A protein surface made mostly of loops and short strands poses an awkward chemical problem. Oily side chains, charges and backbone groups lie side by side, and a binder has to compensate for the water it displaces from each. The target here was a sequence annotated as isocitrate lyase, possibly a single domain, and the binder was an antibody Fv. All structures and binding effects were computed, with nothing measured in the lab.

Target: MIGVGNGVRVYLACGVTDMRKGISGLAALAQDRLRQDPTSGALFAFRGRRGDRIKILTWDGQGFCLYYKVLETGRFPWPSPAEGVARLTAAQMAMLWEGIDWRRPSWSAPPSRVA

Starting antibody: VH: EVQLVESGGGLVQPGGSLRLSCAASGFTFEKDSMNWVRQAPGKGLEWVGEIKNKAQGGTTHYAESVKGRFTISRDDSKNSLYLQMNSLKTEDTAVYYCARFGGWLDQGFWILPRDSPWGQGTTVTVSS VL: DIVMTQTPLSLSVTPGQPASISCKSSQSLLDSNGNTLLNWVLQKPGQSPQRLIYYVSNRDFGVPDRFSGSGSGTDFTLKISRVEAEDVGVYYCMQSLRPPTFGQGTKLEIK

A model of the two together, with the target as the first chain:
């Protein structure tokens, strides 16, 4: 069960991820493509080609946890870019996992700047 | 590949005008807020102003040192950012950079920029 | 405006030795999404500025792991574990929460 606390960083890999990848493959993607420490305690989300499958990788202090969900119908909402990194708040990630559409206007915070 | 290329710099007399351009490629320019930053010879970096994307109303904001004299505009169809500089002063002598500092919202997701957000710069010299 | 204060303004370092640069902000850089919008920018001699680190501690693509950022609240630090000749230039901290402002810069030179 994914518990998403305040302050947990959430990263999404834009585009398609090969859902055959396990913990080691996804940890490598977090490090190499997302440029994040896979053992940082952040959540790393990946979606398959058909959009009905999501894998979420996180380090719990003792080991990697991999959460895998397959929808019976429909697809997980995902960013349109074919490559890149997206951020979510912990609340948005929880809603994504539960199938709740967080994209309503009440979610709109200004884009965060980087230098 | 993300690129920002400034042009239009040159030598101009005090009180004169100059228009700088910044050509963007390799990213979705219309979704980004864009900035101008300058660097006087031998000095540090100074933010000049910004223009928000169309979804945010296209509004502009300026540093006090240039307010009323400089105008930022954009043409999303040409992936271009502009800086119109009027009533130029010797203190405006600098290298001018265009830059993008933010991500953008895509279907409720905050997309982070991946590449360097700075151009190569164009030199403006204001002297008599 | 948010004032960014860097110390030292100049460093001269023997190759292979560590370097540390401090940056203090006049107020919190925390945004509504829980990100702290403190960035480090390097300007090498004769070049345009380039991003090194964003959100306090995240290295940009291609930035060597000898660079690390840390800090919280209003106090931030950039560290270089082993300085190399290619690291020379001027380092700026920069906040991007409000109209962006930069620190004064820290010039890094090799002894």
């Amino acid at each position: 069960m994914i518990g998403v606390g305040n302050g947990v960083r959430v990263y999404l890999a834009c585009g398609v991820t090969d859902m055959r990848k396990g913990i080691s493959g996804l940890a490598a993607l977090a490090q190499d493509r997302l440029r994040q420490d896979p053992t940082s305690g952040a959540l790393f989300a990946f979606r398959g080609r058909r959009g009905d499958r999501i894998k979420i990788l996180t380090w719990d202090g003792q080991g990697f946890c991999l959460y895998y969900k397959v929808l019976e119908t429909g697809r997980f909402p995902w960013p349109s870019p074919a490559e890149g990194v997206a951020r979510l708040t912990a609340a948005q990630m929880a809603m994504l996992w539960e199938g709740i559409d967080w994209r309503r206007p009440s979610w709109s915070a200004p884009p965060s700047r980087v230098a | 590949e993300v690129q920002l290329v400034e042009s239009g710099g040159g030598l101009v007399q005090p009180g004169g005008s100059l228009r700088l351009s910044c050509a963007a490629s390799g990213f979705t320019f219309e979704k980004d807020s864009m900035n101008w930053v300058r660097q006087a010879p031998g000095k540090g970096l100074e933010w000049v102003g910004e223009i928000k994307n169309k979804a945010q109303g296209g509004t502009t904001h300026y540093a006090e040192s240039v307010k009323g004299r400089f105008t930022i505009s954009r043409d999303d169809s040409k992936n271009s950012l502009y800086l119109q500089m009027n009533s130029l002063k010797t203190e405006d002598t600098a290298v001018y950079y265009c830059a993008r500092f933010g991500g953008w919202l895509d279907q409720g997701f905050w997309i982070l920029p991946r590449d360097s957000p700075w151009g190569q710069g164009t030199t403006v010299t204001v002297s008599s | 405006d948010i004032v960014m204060t860097q110390t030292p303004l100049s460093l001269s370092v023997t190759p292979g030795q560590p370097a540390s640069i401090s940056c203090k902000s006049s107020q919190s850089l925390l945004d509504s999404n829980g990100n702290t919008l403190l960035n480090w920018v390097l300007q090498k001699p004769g070049q345009s500025p380039q991003r090194l680190i964003y959100y306090v501690s995240n290295r940009d693509f291609g930035v060597p792991d000898r660079f690390s950022g840390s800090g919280s609240g209003t106090d931030f630090t950039l560290k270089i574990s082993r300085v190399e000749a290619e690291d020379v230039g001027v380092y700026y901290c920069m906040q991007s929460l409000r109209p962006p402002t930069f620190g004064q810069g820290t010039k890094l030179e090799i002894k």

Residues are numbered sequentially along each chain, without an antibody numbering scheme.

## Design 1: heavy 106

The first mutation took heavy aspartate 106 to asparagine. In CDR-H3, the aspartate hydrogen-bonded to both the backbone and side chain of target Ser80.

Computed binding fell sharply, and the starting antibody remained the current lead. The variant could not be placed reliably on the target. Asparagine is similar in size, but it drops the charge and replaces an acceptor oxygen with a donor group, which probably spoiled the pairing with Ser80.

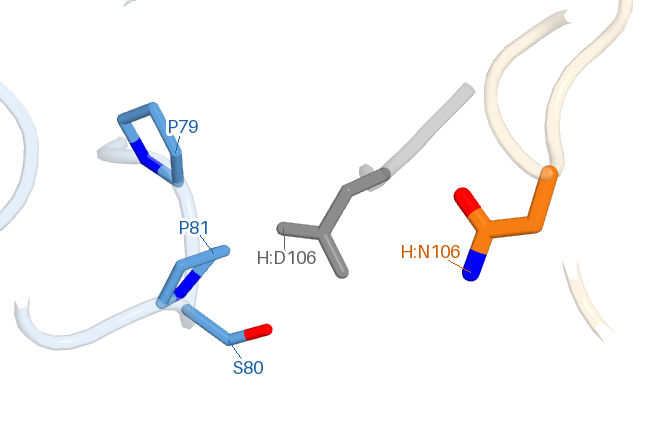
Heavy aspartate 106 to asparagine, overlaid on the earlier pose, with the old side chain gray, the new one orange and target Pro79, Ser80 and Pro81 blue. Each close-up shows one of several predicted models, with close polar atoms joined by dashes; some don't hold up in repeat predictions, and the text doesn't count them.

## Design 2: heavy 104 and light 57

This design changed heavy tryptophan 104 to tyrosine in CDR-H3 and light serine 57 to threonine in CDR-L2. The tryptophan grazed target Pro81, while the serine had no consistent contact.

The pair was computed to be favorable and became the current lead. Heavy Tyr104 still grazed Pro81, and light Thr57 brushed target Tyr11. Such faint contacts did not explain the gain, and neither mutation was tried alone.

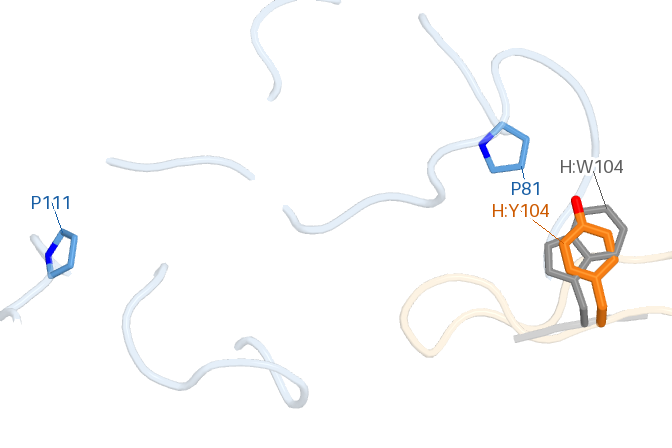
Heavy tryptophan 104 to tyrosine, with target Pro81 and Pro111.

## Design 3: heavy 109

Next came heavy phenylalanine 109 to glycine. This CDR-H3 ring nestled among target Leu12, Pro77, Trp78, Pro79, Leu88 and Trp102.

By the model, the variant was far less likely to bind, and it was dropped. No dependable bound arrangement emerged. Removing the ring presumably emptied a hydrophobic pocket, and glycine may also have loosened the loop.

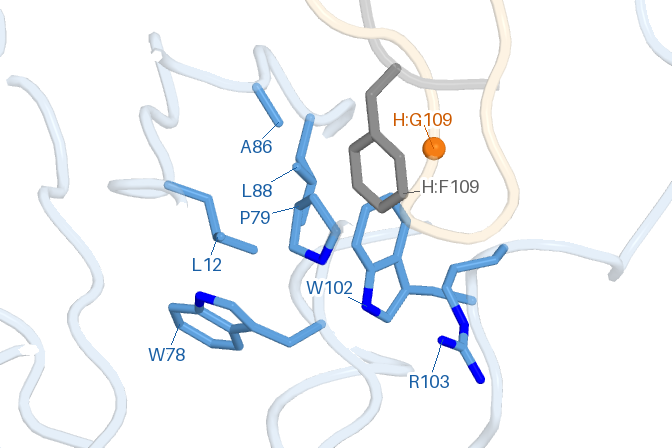
Heavy phenylalanine 109 to glycine, with target Leu12, Trp78, Pro79, Leu88 and Trp102.

## Design 4: heavy 109 and light 60

Heavy phenylalanine 109 to histidine was paired with light aspartate 60 to threonine. The phenylalanine occupied the pocket just described, and the CDR-L2 aspartate only skimmed target Arg35.

Computed binding went down steeply, leaving the current lead in place. The predicted complex was too uncertain to read. Histidine keeps a ring but is smaller and more polar, so it plausibly suited the oily pocket poorly, although the light mutation may have contributed.

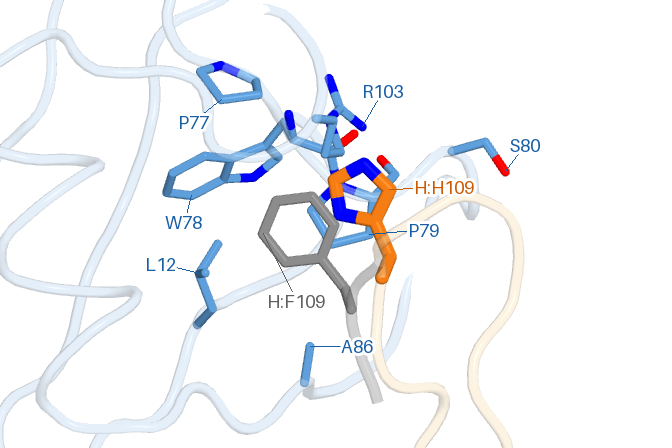
Heavy phenylalanine 109 to histidine, overlaid on the earlier pose, with target Leu12, Pro77, Trp78 and Pro79.

## Design 5: light 35

In CDR-L1, the mutation was light asparagine 35 to aspartate. The asparagine hydrogen-bonded to target Arg87.

Computed binding went up by a large margin, making this the current lead. Light Asp35 formed a salt bridge with Arg87, and nearby light Asn33 gained packing and a backbone hydrogen bond with the same arginine. The likely reason was that aspartate added a complementary charge with almost no change in shape.

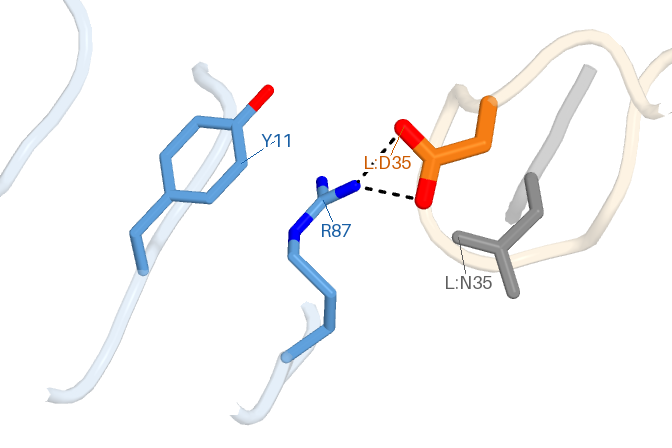
Light asparagine 35 to aspartate, with target Tyr11 and Arg87.

## Design 6: heavy 107 and light 61

This design combined heavy glutamine 107 to valine with light phenylalanine 61 to tryptophan. The CDR-H3 glutamine lightly touched target Trp78 and Arg103, and the CDR-L2 phenylalanine brushed target Arg35.

The combination was computed to be strongly unfavorable and was set aside without a trustworthy pose. The slight original contacts did not account for so large a loss. Valine branches close to the backbone and might have strained CDR-H3, but this design could not separate the two mutations.

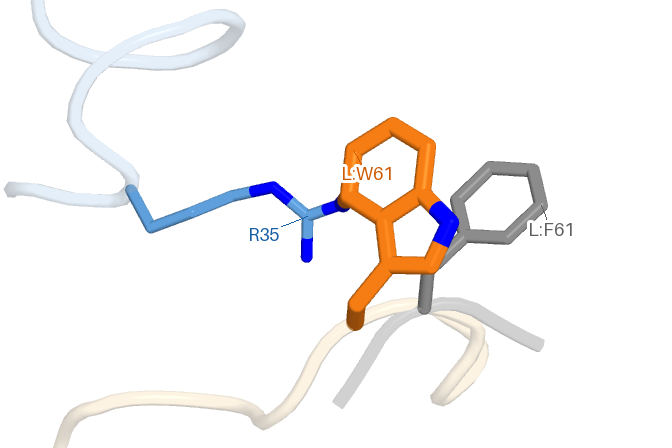
Light phenylalanine 61 to tryptophan, with target Arg35.

## Design 7: heavy 112 and light 58

Heavy leucine 112 to tryptophan came with light asparagine 58 to alanine. The CDR-H3 leucine lay against target Tyr11, Val85 and Arg87, sharing a main-chain hydrogen bond with Val85. The CDR-L2 asparagine hydrogen-bonded to target Gln36.

The model rated this antibody much less likely to bind, so the current lead stood. It found no convincing placement. Tryptophan may have crowded the backbone pairing, and alanine could not supply asparagine's side-chain hydrogen bond; either could have mattered.

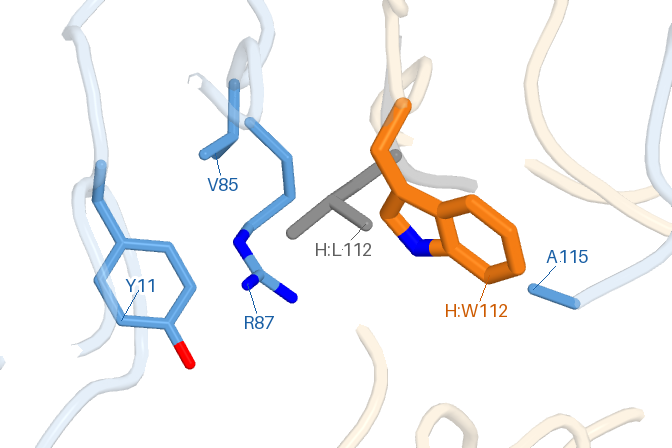
Heavy leucine 112 to tryptophan, with target Tyr11, Val85 and Arg87.

## Design 8: heavy 114 and light 32

The mutations were heavy arginine 114 to threonine in CDR-H3 and light serine 32 to threonine in CDR-L1. The arginine rested against target Gly84, and the serine just reached target Thr89.

Computed binding stayed about level, and neither was kept. Heavy Thr114 made no lasting contact, while light Thr32 remained at the fringe of target Thr89. The arginine's packing therefore seemed to contribute little.

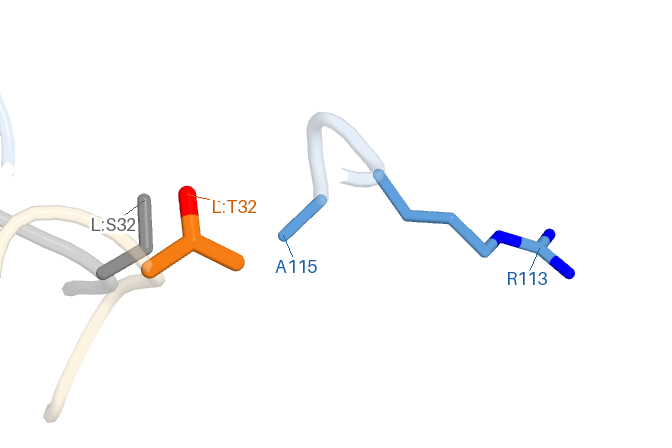
Light serine 32 to threonine, with target Arg113 and Ala115.

## Design 9: heavy 111 and light 59

Here heavy isoleucine 111 to proline accompanied light arginine 59 to tyrosine. The CDR-H3 isoleucine sat against target Pro79 and Pro81, and the CDR-L2 arginine made a backbone hydrogen bond with target Arg35.

A large drop in computed binding ruled the pair out. With no reliable structure, the cause remained open. Proline restricts the backbone and may have distorted CDR-H3, or tyrosine may have disturbed the light chain's contact.

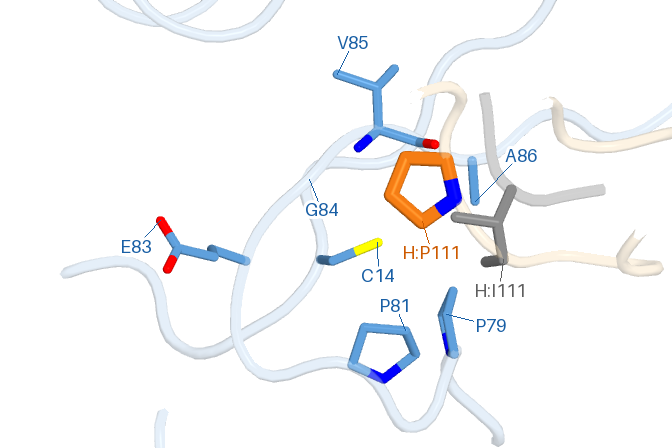
Heavy isoleucine 111 to proline, overlaid on the earlier pose, with target Pro79, Pro81 and Val85.

## Design 10: heavy 114

A single mutation changed heavy arginine 114 to histidine, replacing the side chain that leaned on target Gly84.

The variant was about as likely to bind, by the model, and was not carried forward. Histidine had no stable partner. Elsewhere, heavy Phe101, Phe109 and Trp110 gained packing with target Val114, Leu96 and Ala115, respectively, without a net benefit. Again the arginine appeared dispensable.

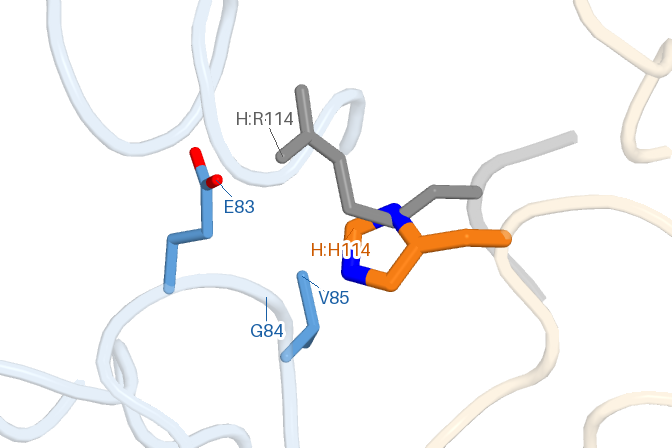
Heavy arginine 114 to histidine, with target Glu83, Gly84 and Val85.

## Design 11: heavy 106 and 108

Heavy aspartate 106 to asparagine returned, alongside heavy glycine 108 to glutamate. The aspartate hydrogen-bonded to target Ser80, and the glycine made glancing contact with target Leu88, Gln92, Trp102 and Arg103.

Together they were computed to be highly unfavorable, and the current lead was retained. The model settled on no clear complex. Asparagine alone had already been costly, so any further harm from fitting glutamate into glycine's small space could not be established.

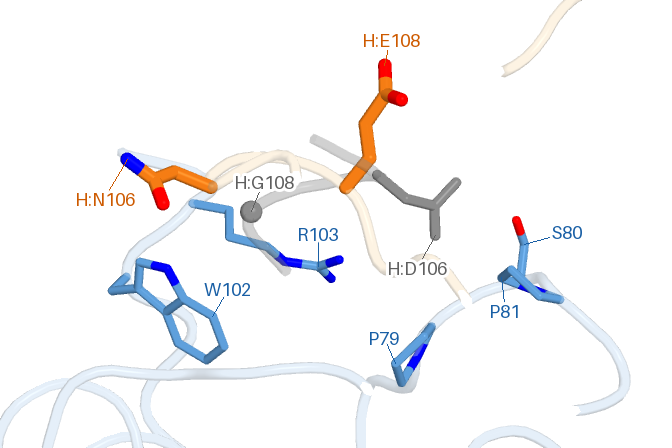
Heavy glycine 108 to glutamate and aspartate 106 to asparagine, overlaid on the earlier pose, with target Ser80, Trp102 and Arg103.

## Design 12: heavy 32 and 114

This design joined heavy aspartate 32 to tyrosine with heavy arginine 114 to leucine. The CDR-H1 aspartate had no regular target contact, and the arginine lay against target Gly84.

Computed binding rose, and both mutations entered the current lead. Heavy Leu114 packed against target Val85, while heavy Tyr32 found no steady partner. Heavy Gln107 also gained packing with target Arg103, and heavy Gly108 a backbone hydrogen bond to target Gln92. Leucine may have suited the nonpolar valine better than arginine, threonine or histidine had, though an indirect effect of the tyrosine remained possible.

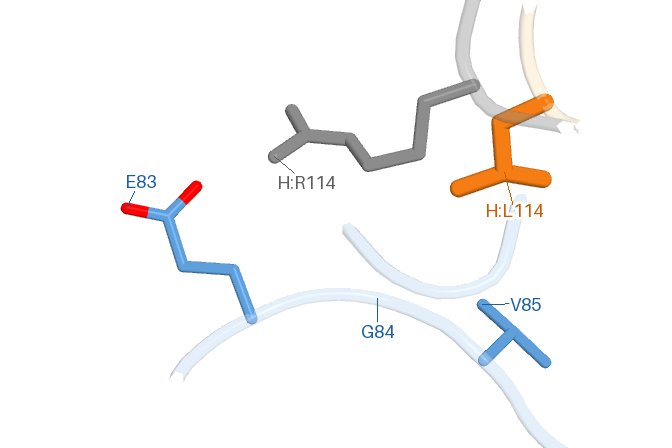
Heavy arginine 114 to leucine, with target Glu83, Gly84 and Val85.

## Design 13: light 61

Light phenylalanine 61 to tryptophan was now tried alone. The phenylalanine made only marginal contact with target Arg35.

The mutation was computed to be roughly neutral and was not adopted. Tryptophan had no persistent contact, suggesting a tolerant edge position. That shifted suspicion in design 6 toward heavy Val107, although the background had since changed.

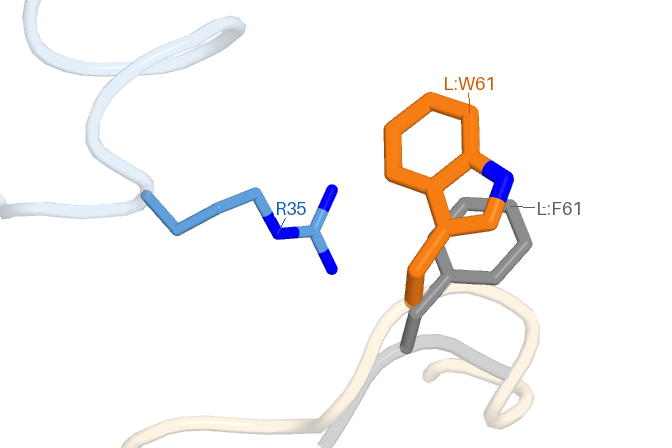
Light phenylalanine 61 to tryptophan, shown with target Arg35.

## Design 14: heavy 106 and light 61

Heavy aspartate 106 to tyrosine was combined with light phenylalanine 61 to tryptophan. The aspartate held target Ser80 through backbone and side chain, and the phenylalanine grazed target Arg35.

Computed binding went far down, and the current lead stayed. In a shifted pose, heavy Tyr106 lay against target Ser80, Pro81 and Ala82, keeping the hydrogen bond to the serine's backbone but losing the one to its side chain. Light Trp61 packed against target Arg35, and heavy Phe109 reached target Ala86. However, heavy Gln107 and Ile111 lost their packing with target Arg103 and Pro81, respectively, and light Arg59 lost its bond to Arg35. Since the tryptophan alone was neutral, the bulky, uncharged tyrosine was the likely cause.

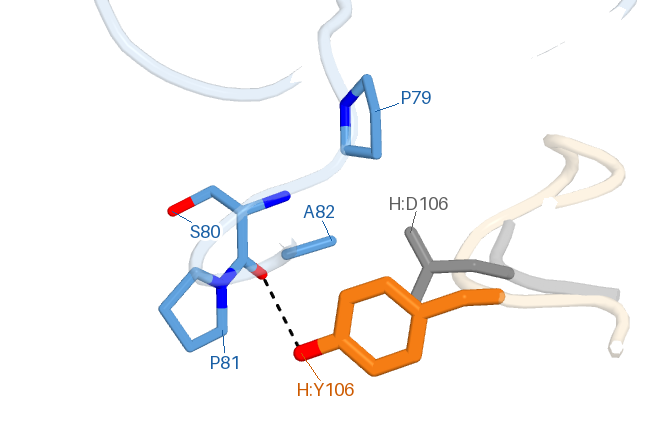
Heavy aspartate 106 to tyrosine, with target Pro79, Ser80, Pro81 and Ala82.

## What the predictions favored

Design 12 was the best overall, far more likely to bind than the start, by the model. It carried heavy Tyr32, Tyr104 and Leu114, with light Asp35 and Thr57.

Final antibody: VH: EVQLVESGGGLVQPGGSLRLSCAASGFTFEKYSMNWVRQAPGKGLEWVGEIKNKAQGGTTHYAESVKGRFTISRDDSKNSLYLQMNSLKTEDTAVYYCARFGGYLDQGFWILPLDSPWGQGTTVTVSS VL: DIVMTQTPLSLSVTPGQPASISCKSSQSLLDSNGDTLLNWVLQKPGQSPQRLIYYVTNRDFGVPDRFSGSGSGTDFTLKISRVEAEDVGVYYCMQSLRPPTFGQGTKLEIK

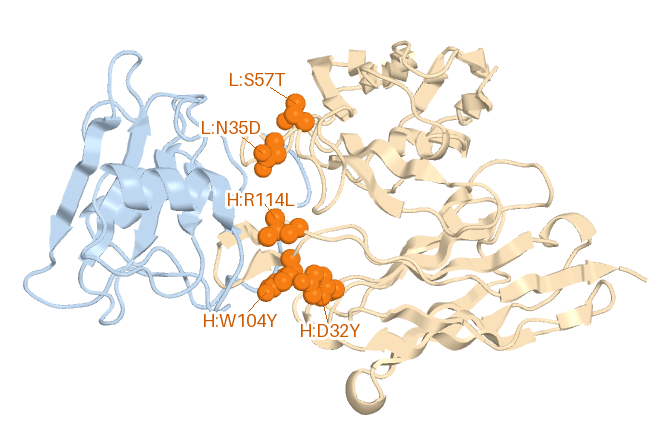
The final complex, with the target pale blue, the antibody pale orange and side chains that differ from the start as orange spheres.

CDR-H3 carried most of the confidently predicted interface. The predictions favored a large nonpolar ring at heavy 109 for the hydrophobic pocket and aspartate at heavy 106 for target Ser80. Heavy Trp110 and Leu112 paired backbone to backbone with target Arg87 and Val85. Aliphatic side chains at heavy 111, 112 and 114, and glutamine at heavy 107, also appeared suitable, though that evidence came from paired mutations.

On the light chain, the clearest preference was aspartate at 35, opposite target Arg87, while Asn58 and Arg59 supplied hydrogen bonds to target Gln36 and Arg35.

The predictions argued against a small or polar residue at heavy 109 and against neutralizing or enlarging heavy 106. More tentatively, they disfavored valine at heavy 107, proline at heavy 111 and extra bulk at heavy 112.